Antibody Fv design against a Bacteroides RelE/StbE family addiction module toxin

Target sequence: MKIQYDIEAKRQIGEIFKYGKMKFGVQTALKYKEKLREKISTLKQNPLIGNIEWLLTDEEHEYRFLLVKPYKIIYSIKGDIIRIHLFWHIHRNPDILKDYPIGVCEEVSPYGKM

Starting Fv: VH: QVQLQESGPGLVKPSETLSLTCTVSGFSISNVNLHWVRQAPGKGLEWLGVILARGYKFYNTPFTSRLTISVDTSKNQFSLKLSSVTAADTAVYYCARADGTAMDHWGQGTLVTVSS VL: EIVLTQSPDFQSVTPKEKVTITCRASQSVDNSLHWYQQKPDQSPKLLIKHASILASGIPSRFSGSGSGTDFTLTINSLEAEDAATYYCQQVLQLPLTFGQGTKLEIK

Predicted complex (target, then binder):
């Protein structure tokens, strides 16, 4: 199975790293980024290991999450592709999660490749 | 004004199907999550299931074989059917709205008694 | 399934006193916990969402705290109309579950 990141997820990884570097230093930020990548890579062996994100699930998509505190990692499965949609901070208002724009096309940016 | 109102028969015979309708007003049924919750006399609250704004449904585990939740958006109604009822299904039944996960508006409840 | 255990089951309280009710989850629910008030012969009413956020129209004498497994509902200066049964609810994972309830009566 192959892992793909949505545009929003790629942006959020960047923001998580930037915040972690500023707050805790580059070594801590790198360790956390690697922890996220390791946790996500476990999905290749067991794509259904994450809990169902019942708030987001519909007939076309079963959304699931992994927890690497303080973030929920929202993902779904399409064929042999595992799509990482977003990183949701657990202290962020959960009421707005259901309206969050999920599924923005990852192969297109307004500015092309940045 | 957001309102929810349960309706249906107050008495159901054992082995029959309990059928309830929740009529809503003051909001679009397709924009919110809609729950059924019940409360046996003198007991606590028991979550039965939800239909999401996107139409997907989840049922509490003991009810997966007996419970159907459905929606009629043209009538601003959603419904509960619980088959093969017994005396243990006697309860006040509530419909509730959630914008997200918190049930911020509830119907007044309707008592359903299962008795011969 | 996540079990929520409330404490106490019942409490008789004097008006204007501070009241605390606890809810303990069998596993972490982060902040995905809500509190409801149910007065006799009435529907439940949302009090606190997401462990600590006061619901619309709820008096400021109510507050919630906690995260993970241990949660507290506080009524800072109890009023007679607060006589009710109080329920916590977790919404992190299915099935959604309620605590068994805490009944408050006024002396």
């Amino acid at each position: 199975m192959k892992i793909q990141y949505d545009i929003e997820a790629k942006r959020q990884i960047g923001e998580i790293f930037k915040y972690g570097k500023m707050k805790f230093g580059v070594q801590t930020a790198l360790k956390y980024k690697e922890k996220l990548r390791e946790k996500i890579s476990t999905l290749k062996q067991n794509p259904l290991i994450g809990n169902i994100e019942w708030l987001l699930t519909d007939e076309e998509h079963e959304y699931r999450f992994l927890l690497v505190k303080p973030y929920k990692i929202i993902y779904s499965i399409k064929g042999d592709i595992i799509r990482i949609h977003l990183f949701w901070h657990i202290h962020r208002n959960p009421d707005i999660l259901k309206d969050y724009p999920i599924g923005v096309c990852e192969e297109v940016s307004p500015y092309g490749k940045m | 004004q957001v309102q929810l109102q349960e309706s249906g028969p107050g008495l159901v015979k054992p082995s029959e199907t309990l059928s309830l309708t929740c009529t809503v007003s003051g909001f679009s049924i397709s924009n919110v999550n809609l729950h059924w919750v019940r409360q046996a006399p003198g007991k606590g609250l028991e979550w039965l299931g939800v239909i999401l704004a996107r139409g997907y449904k989840f049922y509490n585990t003991p009810f997966t074989s007996r419970l159907t939740i459905s929606v009629d958006t043209s009538k601003n109604q959603f419904s509960l059917k619980l088959s093969s009822v017994t005396a243990a299904d006697t309860a006040v039944y509530y419909c509730a709205r959630a914008d997200g996960t918190a049930m911020d508006h509830w119907g007044q409840g309707t008592l359903v008694t299962v008795s011969s | 399934e996540i079990v929520l255990t409330q404490s106490p089951d019942f409490q008789s309280v004097t008006p204007k006193e501070k009241v605390t009710i606890t809810c303990r989850a069998s596993q972490s629910v982060d902040n995905s916990l809500h509190w409801y008030q149910q007065k006799p012969d009435q529907s439940p009413k949302l009090l606190i969402k997401h462990a600590s956020i006061l619901a619309s129209g709820i008096p400021s004498r109510f507050s919630g705290s906690g995260s993970g497994t241990d949660f507290t509902l506080t009524i800072n200066s109890l009023e007679a109309e607060d006589a009710a049964t109080y329920y916590c609810q977790q919404v992190l994972q299915l099935p959604l579950t309620f605590g068994q309830g805490t009944k408050l009566e006024i002396k």

The site considered here comprised the target's stretch from Asn51 to Glu59, nearby strand residues, and a partly helical segment from Ile90 to Ile102. Binder residues carry the prefix H: (heavy chain) or L: (light chain), target residues carry none, and numbering is sequential along each chain. All structures and binding outcomes were computed predictions, and nothing was measured in an assay.

Each candidate was made from, and compared with, the best design so far, called the parent. The first parent was the starting Fv, which could not be placed reliably on the target.

1. The predicted affinity conferred by H:Arg54 to Asp and L:Leu92 to Phe trailed that of the parent. The pair reversed a charge in CDR-H2 and enlarged a hydrophobic side chain in CDR-L3. Neither design had a dependable binding geometry, so contacts could not explain the difference.

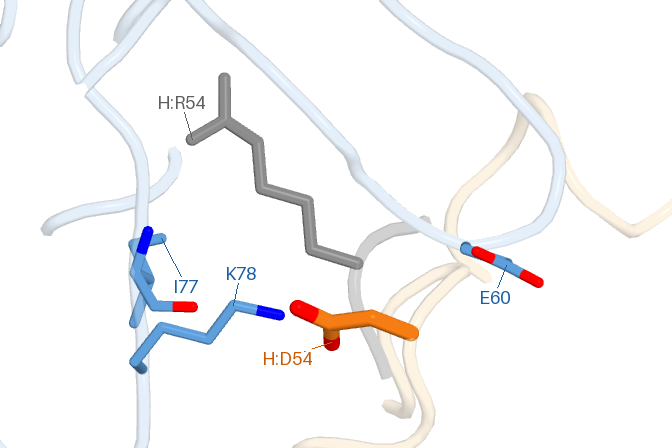
H:Arg54 to Asp near Glu60, Ile77 and Lys78, with the parent overlaid on the candidate's pose, the old side chain gray, the new one orange and target residues blue. Throughout, dashed lines are the polar contacts of just the one model drawn; the text counts only contacts that most of the models share.

2. Mutating H:Thr101 to Trp and L:Lys49 to His reduced modelled binding relative to the parent. CDR-H3 gained a bulky ring, and the light framework lost a positive charge. The placement remained uncertain, leaving the cause unknown.

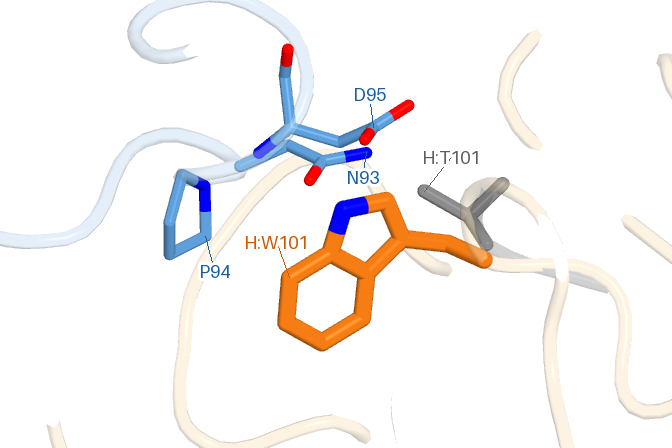
H:Thr101 to Trp near Asn93, Pro94 and Asp95, with the parent overlaid on the candidate's pose.

3. The mutations H:Leu52 to Asn and L:Val91 to Thr greatly boosted predicted affinity. A well-defined complex emerged, in which H:Asn52 in CDR-H2 hydrogen-bonded to the backbone of Trp54 and Thr57, and L:Thr91 in CDR-L3 bonded through its own backbone to Trp54. An amide can satisfy an exposed loop backbone as leucine cannot, which plausibly helped, although neither mutation was tested alone. This candidate became the parent.

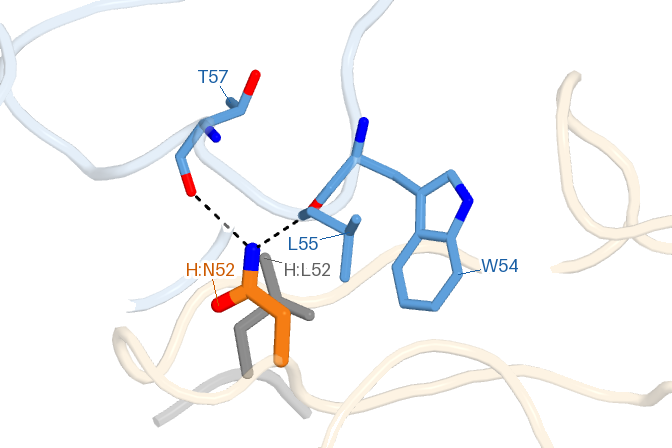
H:Leu52 to Asn, with Trp54, Leu55 and Thr57.

4. With H:Asn52 to Ile and H:Asp99 to Asn, computed recognition of the target was far poorer than in the parent. Isoleucine could not make the side-chain hydrogen bonds of H:Asn52, and neutralizing H:Asp99 in CDR-H3 removed the charge behind its salt bridge with Lys98. Either loss might explain why the Fv no longer had a reliable placement.

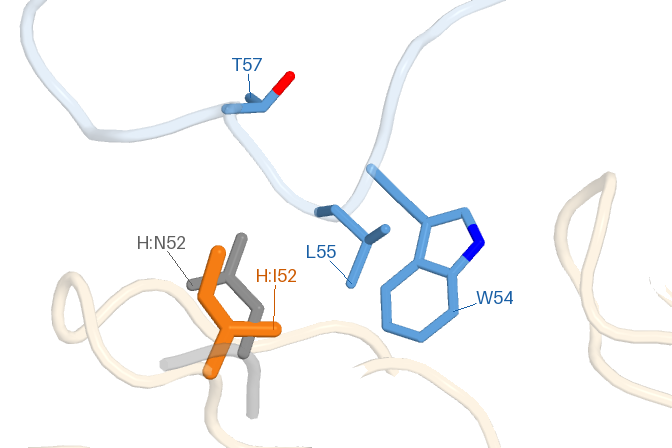
H:Asn52 to Ile, with Trp54, Leu55 and Thr57.

5. The candidate carrying H:Tyr56 to Asp and H:Asp99 to Thr was predicted to bind far less strongly than the parent. H:Tyr56 in CDR-H2 had lain against Thr57, Asp58 and Glu59. Aspartate no longer reached Glu59 and put a probably unfavorable charge beside this acidic stretch. H:Thr99 only grazed Lys98, the former salt-bridge partner. Elsewhere, H:Ala53 gained packing against Lys98, but L:Lys49 lost its salt bridge with Asp95.

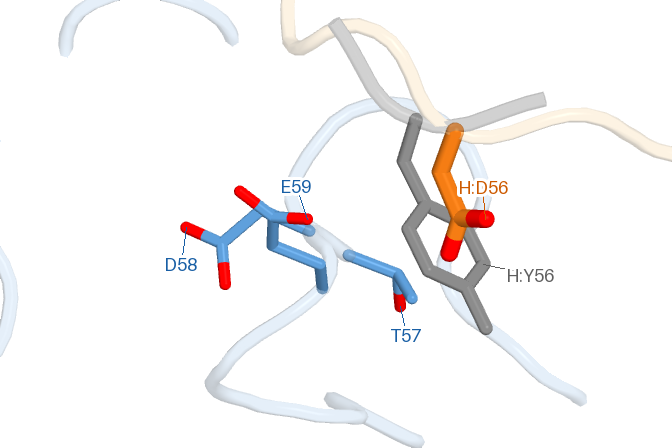
H:Tyr56 to Asp, with Thr57, Asp58 and Glu59.

6. The modelled affinity conferred by H:Asn33 to Met and H:Phe58 to Ser fell far below the parent's. H:Asn33 in CDR-H1 had touched Trp54, while H:Phe58 in CDR-H2 had covered Ile52, Trp54 and Thr57. No convincing complex formed. Serine was probably too small to replace the ring, though the methionine may also have contributed.

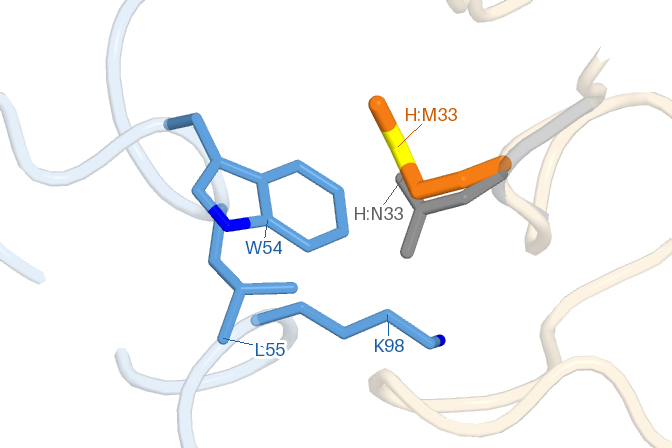
H:Asn33 to Met, overlaid on the parent's pose, with Trp54, Leu55 and Lys98.

7. Mutating H:Arg54 to Gln and L:Leu92 to Lys sharply reduced predicted binding. H:Arg54 had rested against Leu56 and Asp58, hydrogen-bonding to the backbone of the former and forming a salt bridge with the latter. L:Leu92 had leaned on Phe65. The candidate's position was unresolved, perhaps because it removed a complementary charge at one contact and introduced a charge at a hydrophobic one.

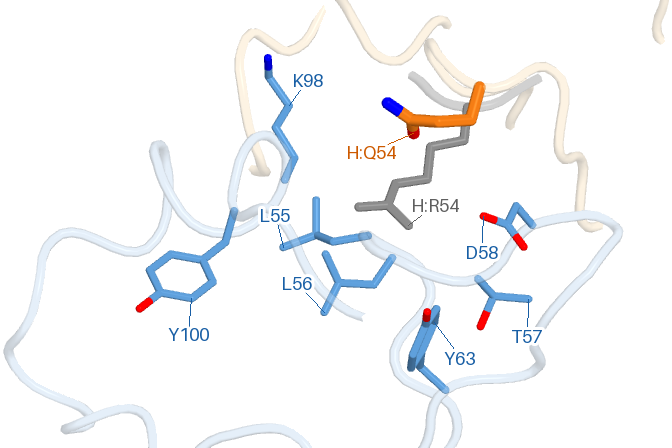
H:Arg54 to Gln, overlaid on the parent's pose, with target residues including Leu56, Asp58 and Tyr100.

8. The mutations H:Asn31 to Glu and H:Asn33 to Met, both in CDR-H1, compromised computed affinity. The backbone of H:Asn31 had hydrogen-bonded to Lys98, whereas the glutamate hardly met that lysine despite its opposite charge. H:Met33 kept the Trp54 contact and also reached Leu55 and Lys98. However, L:Asn31 lost its hydrogen bond to the Ile90 backbone, and L:Lys49 its salt bridge with Asp95. The extra packing apparently did not repay these polar losses.

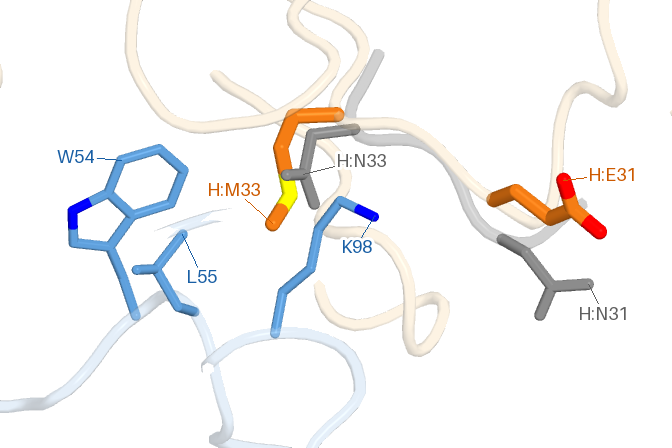
H:Asn33 to Met and H:Asn31 to Glu, with Trp54, Leu55 and Lys98.

9. With H:His35 to Trp and L:Asp30 to Phe, predicted recognition was about equal to the parent's. The tryptophan in CDR-H1 met Trp54 as the histidine had. The phenylalanine in CDR-L1 retained contact with Ile90 and added Leu67 and Lys69. The larger rings were accommodated together but brought no net gain, and the parent was kept.

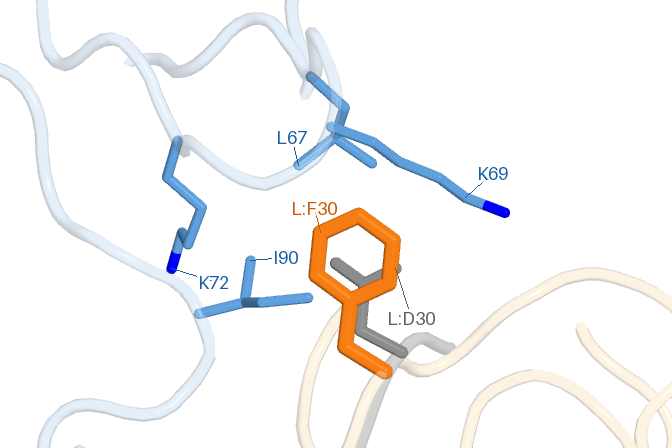
L:Asp30 to Phe, with Leu67, Lys69, Lys72 and Ile90.

10. The candidate carrying H:Ala53 to Asp and L:Gln93 to Asn was expected to bind much less strongly than the parent. H:Ala53 in CDR-H2 had just brushed Lys98, and L:Gln93 in CDR-L3 had packed against and hydrogen-bonded to Asn51. The candidate could not be positioned with confidence. An acid near Lys98 looked attractive on charge alone, but it may have fitted poorly, or the shorter amide may have disturbed the Asn51 contact.

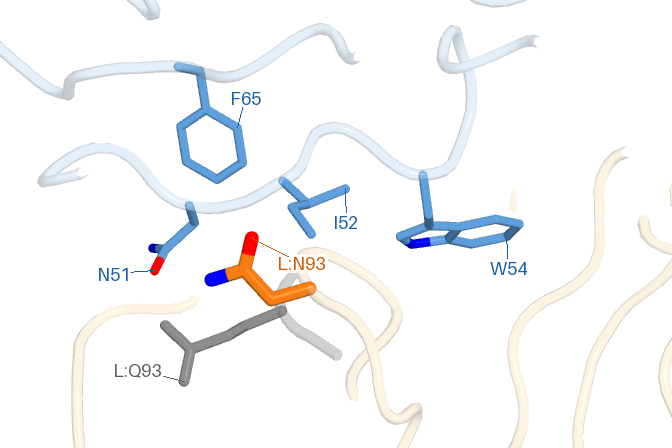
L:Gln93 to Asn, overlaid on the parent's pose, with Asn51, Ile52, Trp54 and Phe65.

11. The predicted affinity conferred by L:Lys49 to His and L:Leu92 to Phe trailed the parent's by a wide margin, and the binding geometry became uncertain. A mostly neutral histidine would be a poor substitute in the salt bridge with Asp95, and phenylalanine may have crowded the spot where leucine met Phe65. Both mutations had appeared in earlier losing pairs, but neither was isolated.

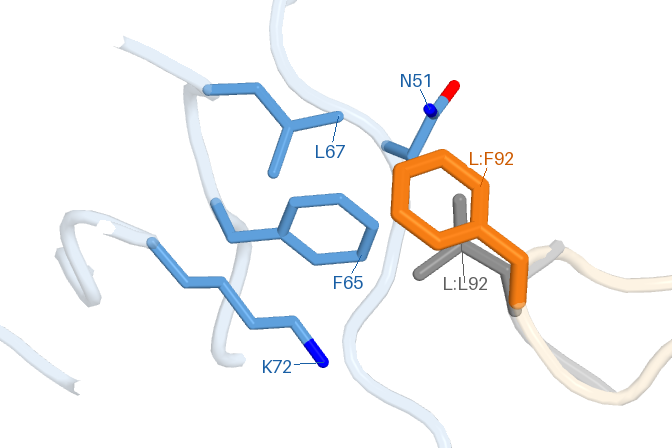
L:Leu92 to Phe, overlaid on the parent's pose, with Asn51, Phe65, Leu67 and Lys72.

12. Mutating H:Asn31 to Gln and L:Leu92 to Ile reduced modelled binding. H:Gln31 preserved the hydrogen bond from its backbone to Lys98, and L:Ile92 still sat against Phe65. The contacts therefore did not explain the cost of these conservative changes in length and branching.

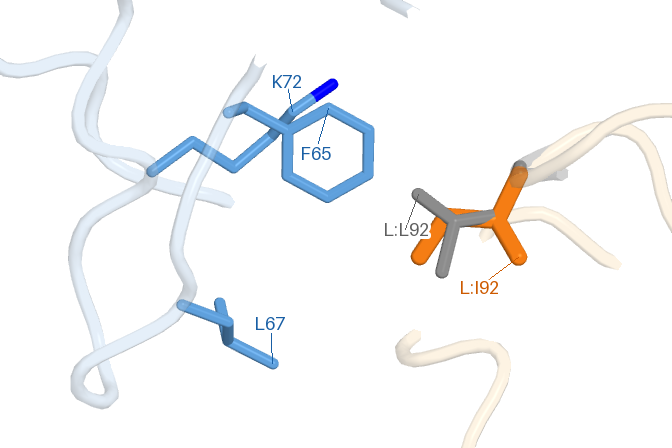
L:Leu92 to Ile, with Phe65, Leu67 and Lys72.

13. The mutations H:Arg54 to Tyr and H:Gly100 to Arg severely compromised predicted affinity, and no trustworthy complex was obtained. Tyrosine could not reproduce the salt bridge with Asp58. H:Gly100 in CDR-H3 had been in glancing contact with Trp54, Leu55, Asp95 and Lys98, so a long, positive side chain there probably lacked room.

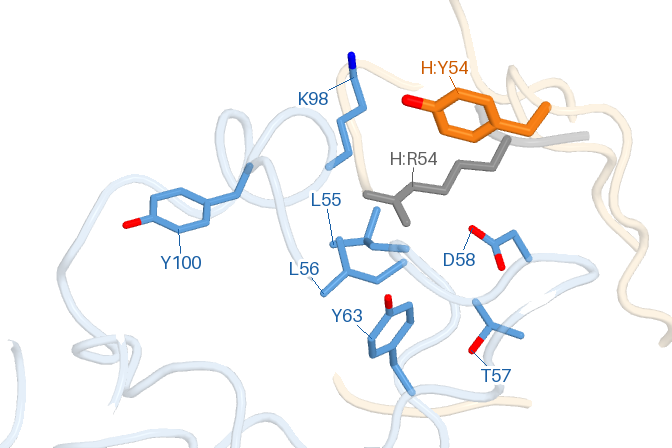
H:Arg54 to Tyr, overlaid on the parent's pose, with target residues including Leu56, Asp58 and Tyr100.

14. With L:Ser32 to Asp and L:Gln93 to Val, computed recognition improved over the parent. Neither serine nor aspartate at this CDR-L1 position made a persistent target contact. L:Val93 stayed against Asn51 without the glutamine's hydrogen bond, and L:Asn31 lost its bond to the Ile90 backbone. The contacts did not account for the gain, which might have reflected loop shape or longer-range electrostatics. Both mutations were carried forward in the new parent.

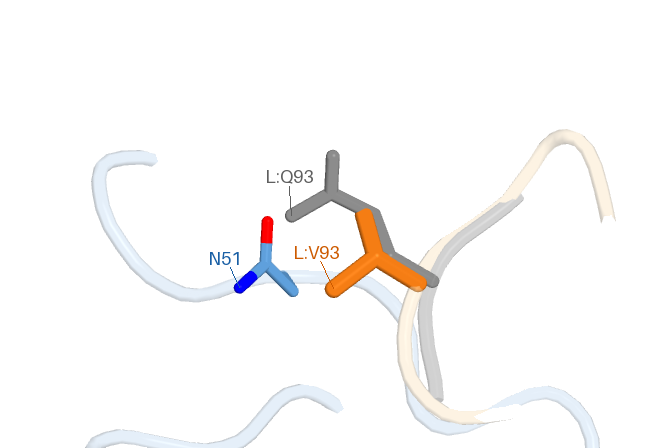
L:Gln93 to Val, with Asn51.

15. The candidate carrying H:Asn33 to Arg and H:Asn52 to Asp was predicted to bind far more weakly than the new parent, and it found no well-defined position. Arginine may have been too bulky where H:Asn33 met Trp54. Aspartate matched the shape of H:Asn52 but lacked its hydrogen-bond donor, which probably mattered at the backbone of Trp54 and Thr57.

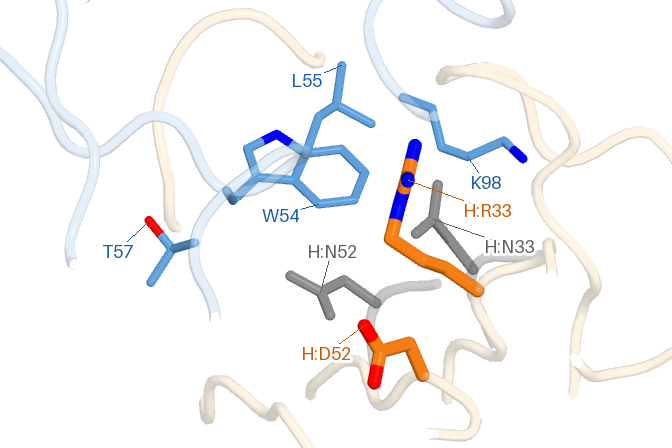
H:Asn33 to Arg and H:Asn52 to Asp, overlaid on the parent's pose, with Trp54, Leu55, Thr57 and Lys98.

16. The computed affinity conferred by H:Asp99 to His and H:Thr101 to Ile lay far below the parent's. H:Asp99 had paired with Lys98 while sitting near the like-charged Asp95, and H:Thr101 had nestled against Trp54 and Leu55. The new contacts could not be established. Any relief of repulsion seemed outweighed by the lost salt bridge, the larger isoleucine, or both.

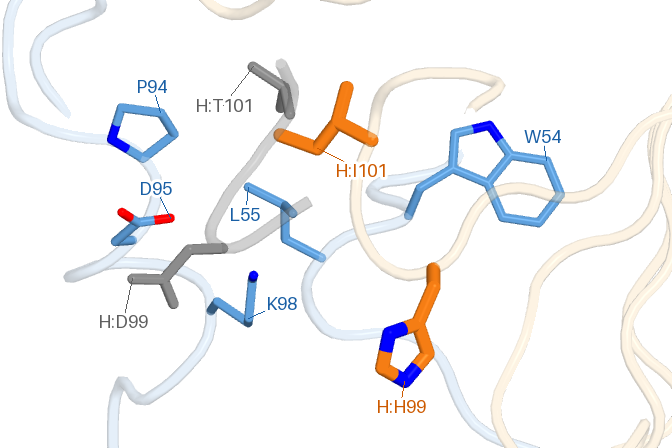
H:Thr101 to Ile and H:Asp99 to His, with Trp54, Leu55, Pro94, Asp95 and Lys98.

17. Mutating H:Tyr56 to Asp and L:Leu96 to Phe greatly reduced predicted binding and left the placement in doubt. As in candidate 5, an acid replaced the ring lying along Thr57, Asp58 and Glu59. L:Leu96 in CDR-L3 had bordered Trp54, where a larger side chain may also have spoiled the fit.

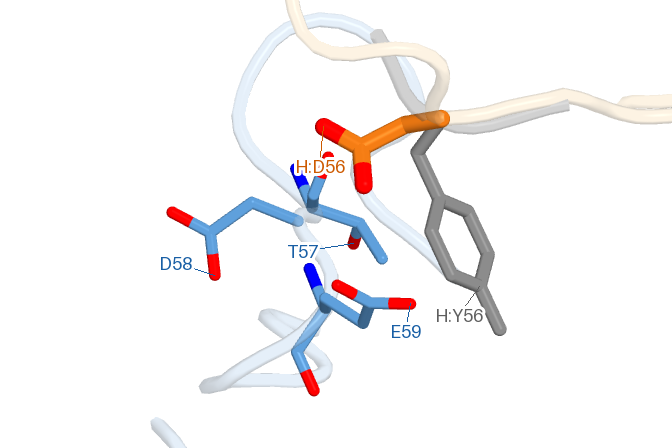
H:Tyr56 to Asp, overlaid on the parent's pose, with Thr57, Asp58 and Glu59.

18. The mutations L:Asn31 to His and L:Leu94 to Glu heavily compromised modelled affinity. L:Asn31 in CDR-L1 had contacted His91, and L:Leu94 in CDR-L3 had covered Ile52 and Trp54. No dependable arrangement remained. Burying a carboxylate against that hydrophobic patch was a likely cost, although the histidine's share was unknown.

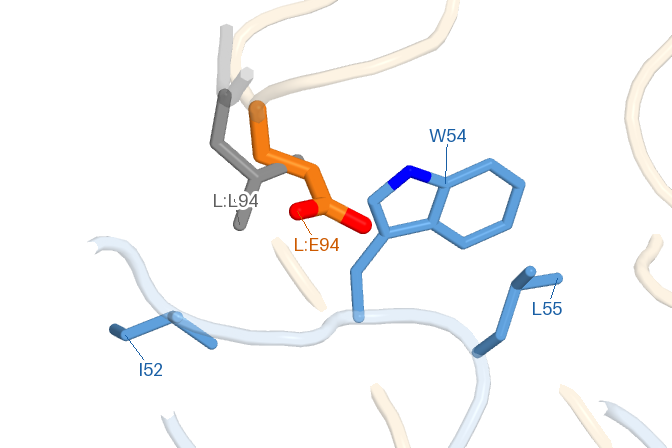
L:Leu94 to Glu, overlaid on the parent's pose, with Ile52, Trp54 and Leu55.

The best design overall was candidate 14, which combined H:Leu52 to Asn, L:Val91 to Thr, L:Ser32 to Asp and L:Gln93 to Val. It had a confidently modelled interface and was predicted to bind far better than the starting Fv.

Final Fv: VH: QVQLQESGPGLVKPSETLSLTCTVSGFSISNVNLHWVRQAPGKGLEWLGVINARGYKFYNTPFTSRLTISVDTSKNQFSLKLSSVTAADTAVYYCARADGTAMDHWGQGTLVTVSS VL: EIVLTQSPDFQSVTPKEKVTITCRASQSVDNDLHWYQQKPDQSPKLLIKHASILASGIPSRFSGSGSGTDFTLTINSLEAEDAATYYCQQTLVLPLTFGQGTKLEIK

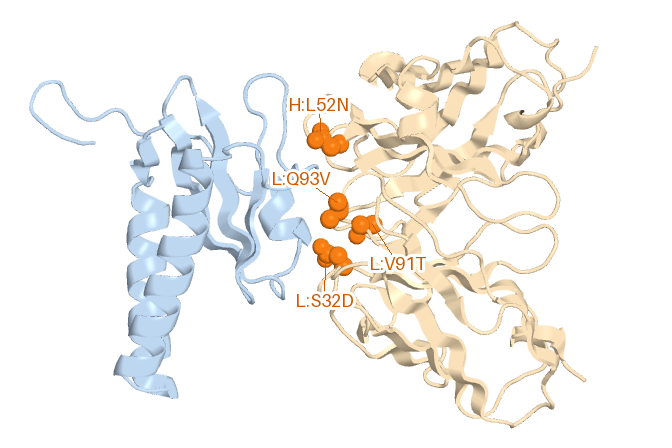
The final complex, with the target pale blue, the binder pale orange and side chains that differ from the start as orange spheres.

The predictions favored a binder that surrounded the target's Trp54 and hydrogen-bonded to its loop. H:Asn33, H:His35, H:Val50, H:Phe58, H:Thr101, L:Leu94 and L:Leu96 supplied a mix of hydrophobic and compact polar packing. An amide at H:52 and threonine at L:91, which arrived together in the largest gain, anchored the loop.

Around this core, the predictions favored arginine at H:54 facing Asp58, an acid at H:99 facing Lys98, an aromatic ring at H:56 along Thr57 to Glu59, and leucine at L:92 against Phe65. They also preferred L:Asp32 and L:Val93 as a pair, for reasons the contacts did not reveal.

The changes to avoid, on these predictions, were removing the salt-bridge charges or the donor at H:52, placing acids at H:56 or L:94, and enlarging H:Asn33, H:Ala53, H:Gly100 or H:Thr101. Larger rings at H:35 and L:30 were tolerated without benefit. Because every candidate carried two mutations, each single-position preference remained an inference.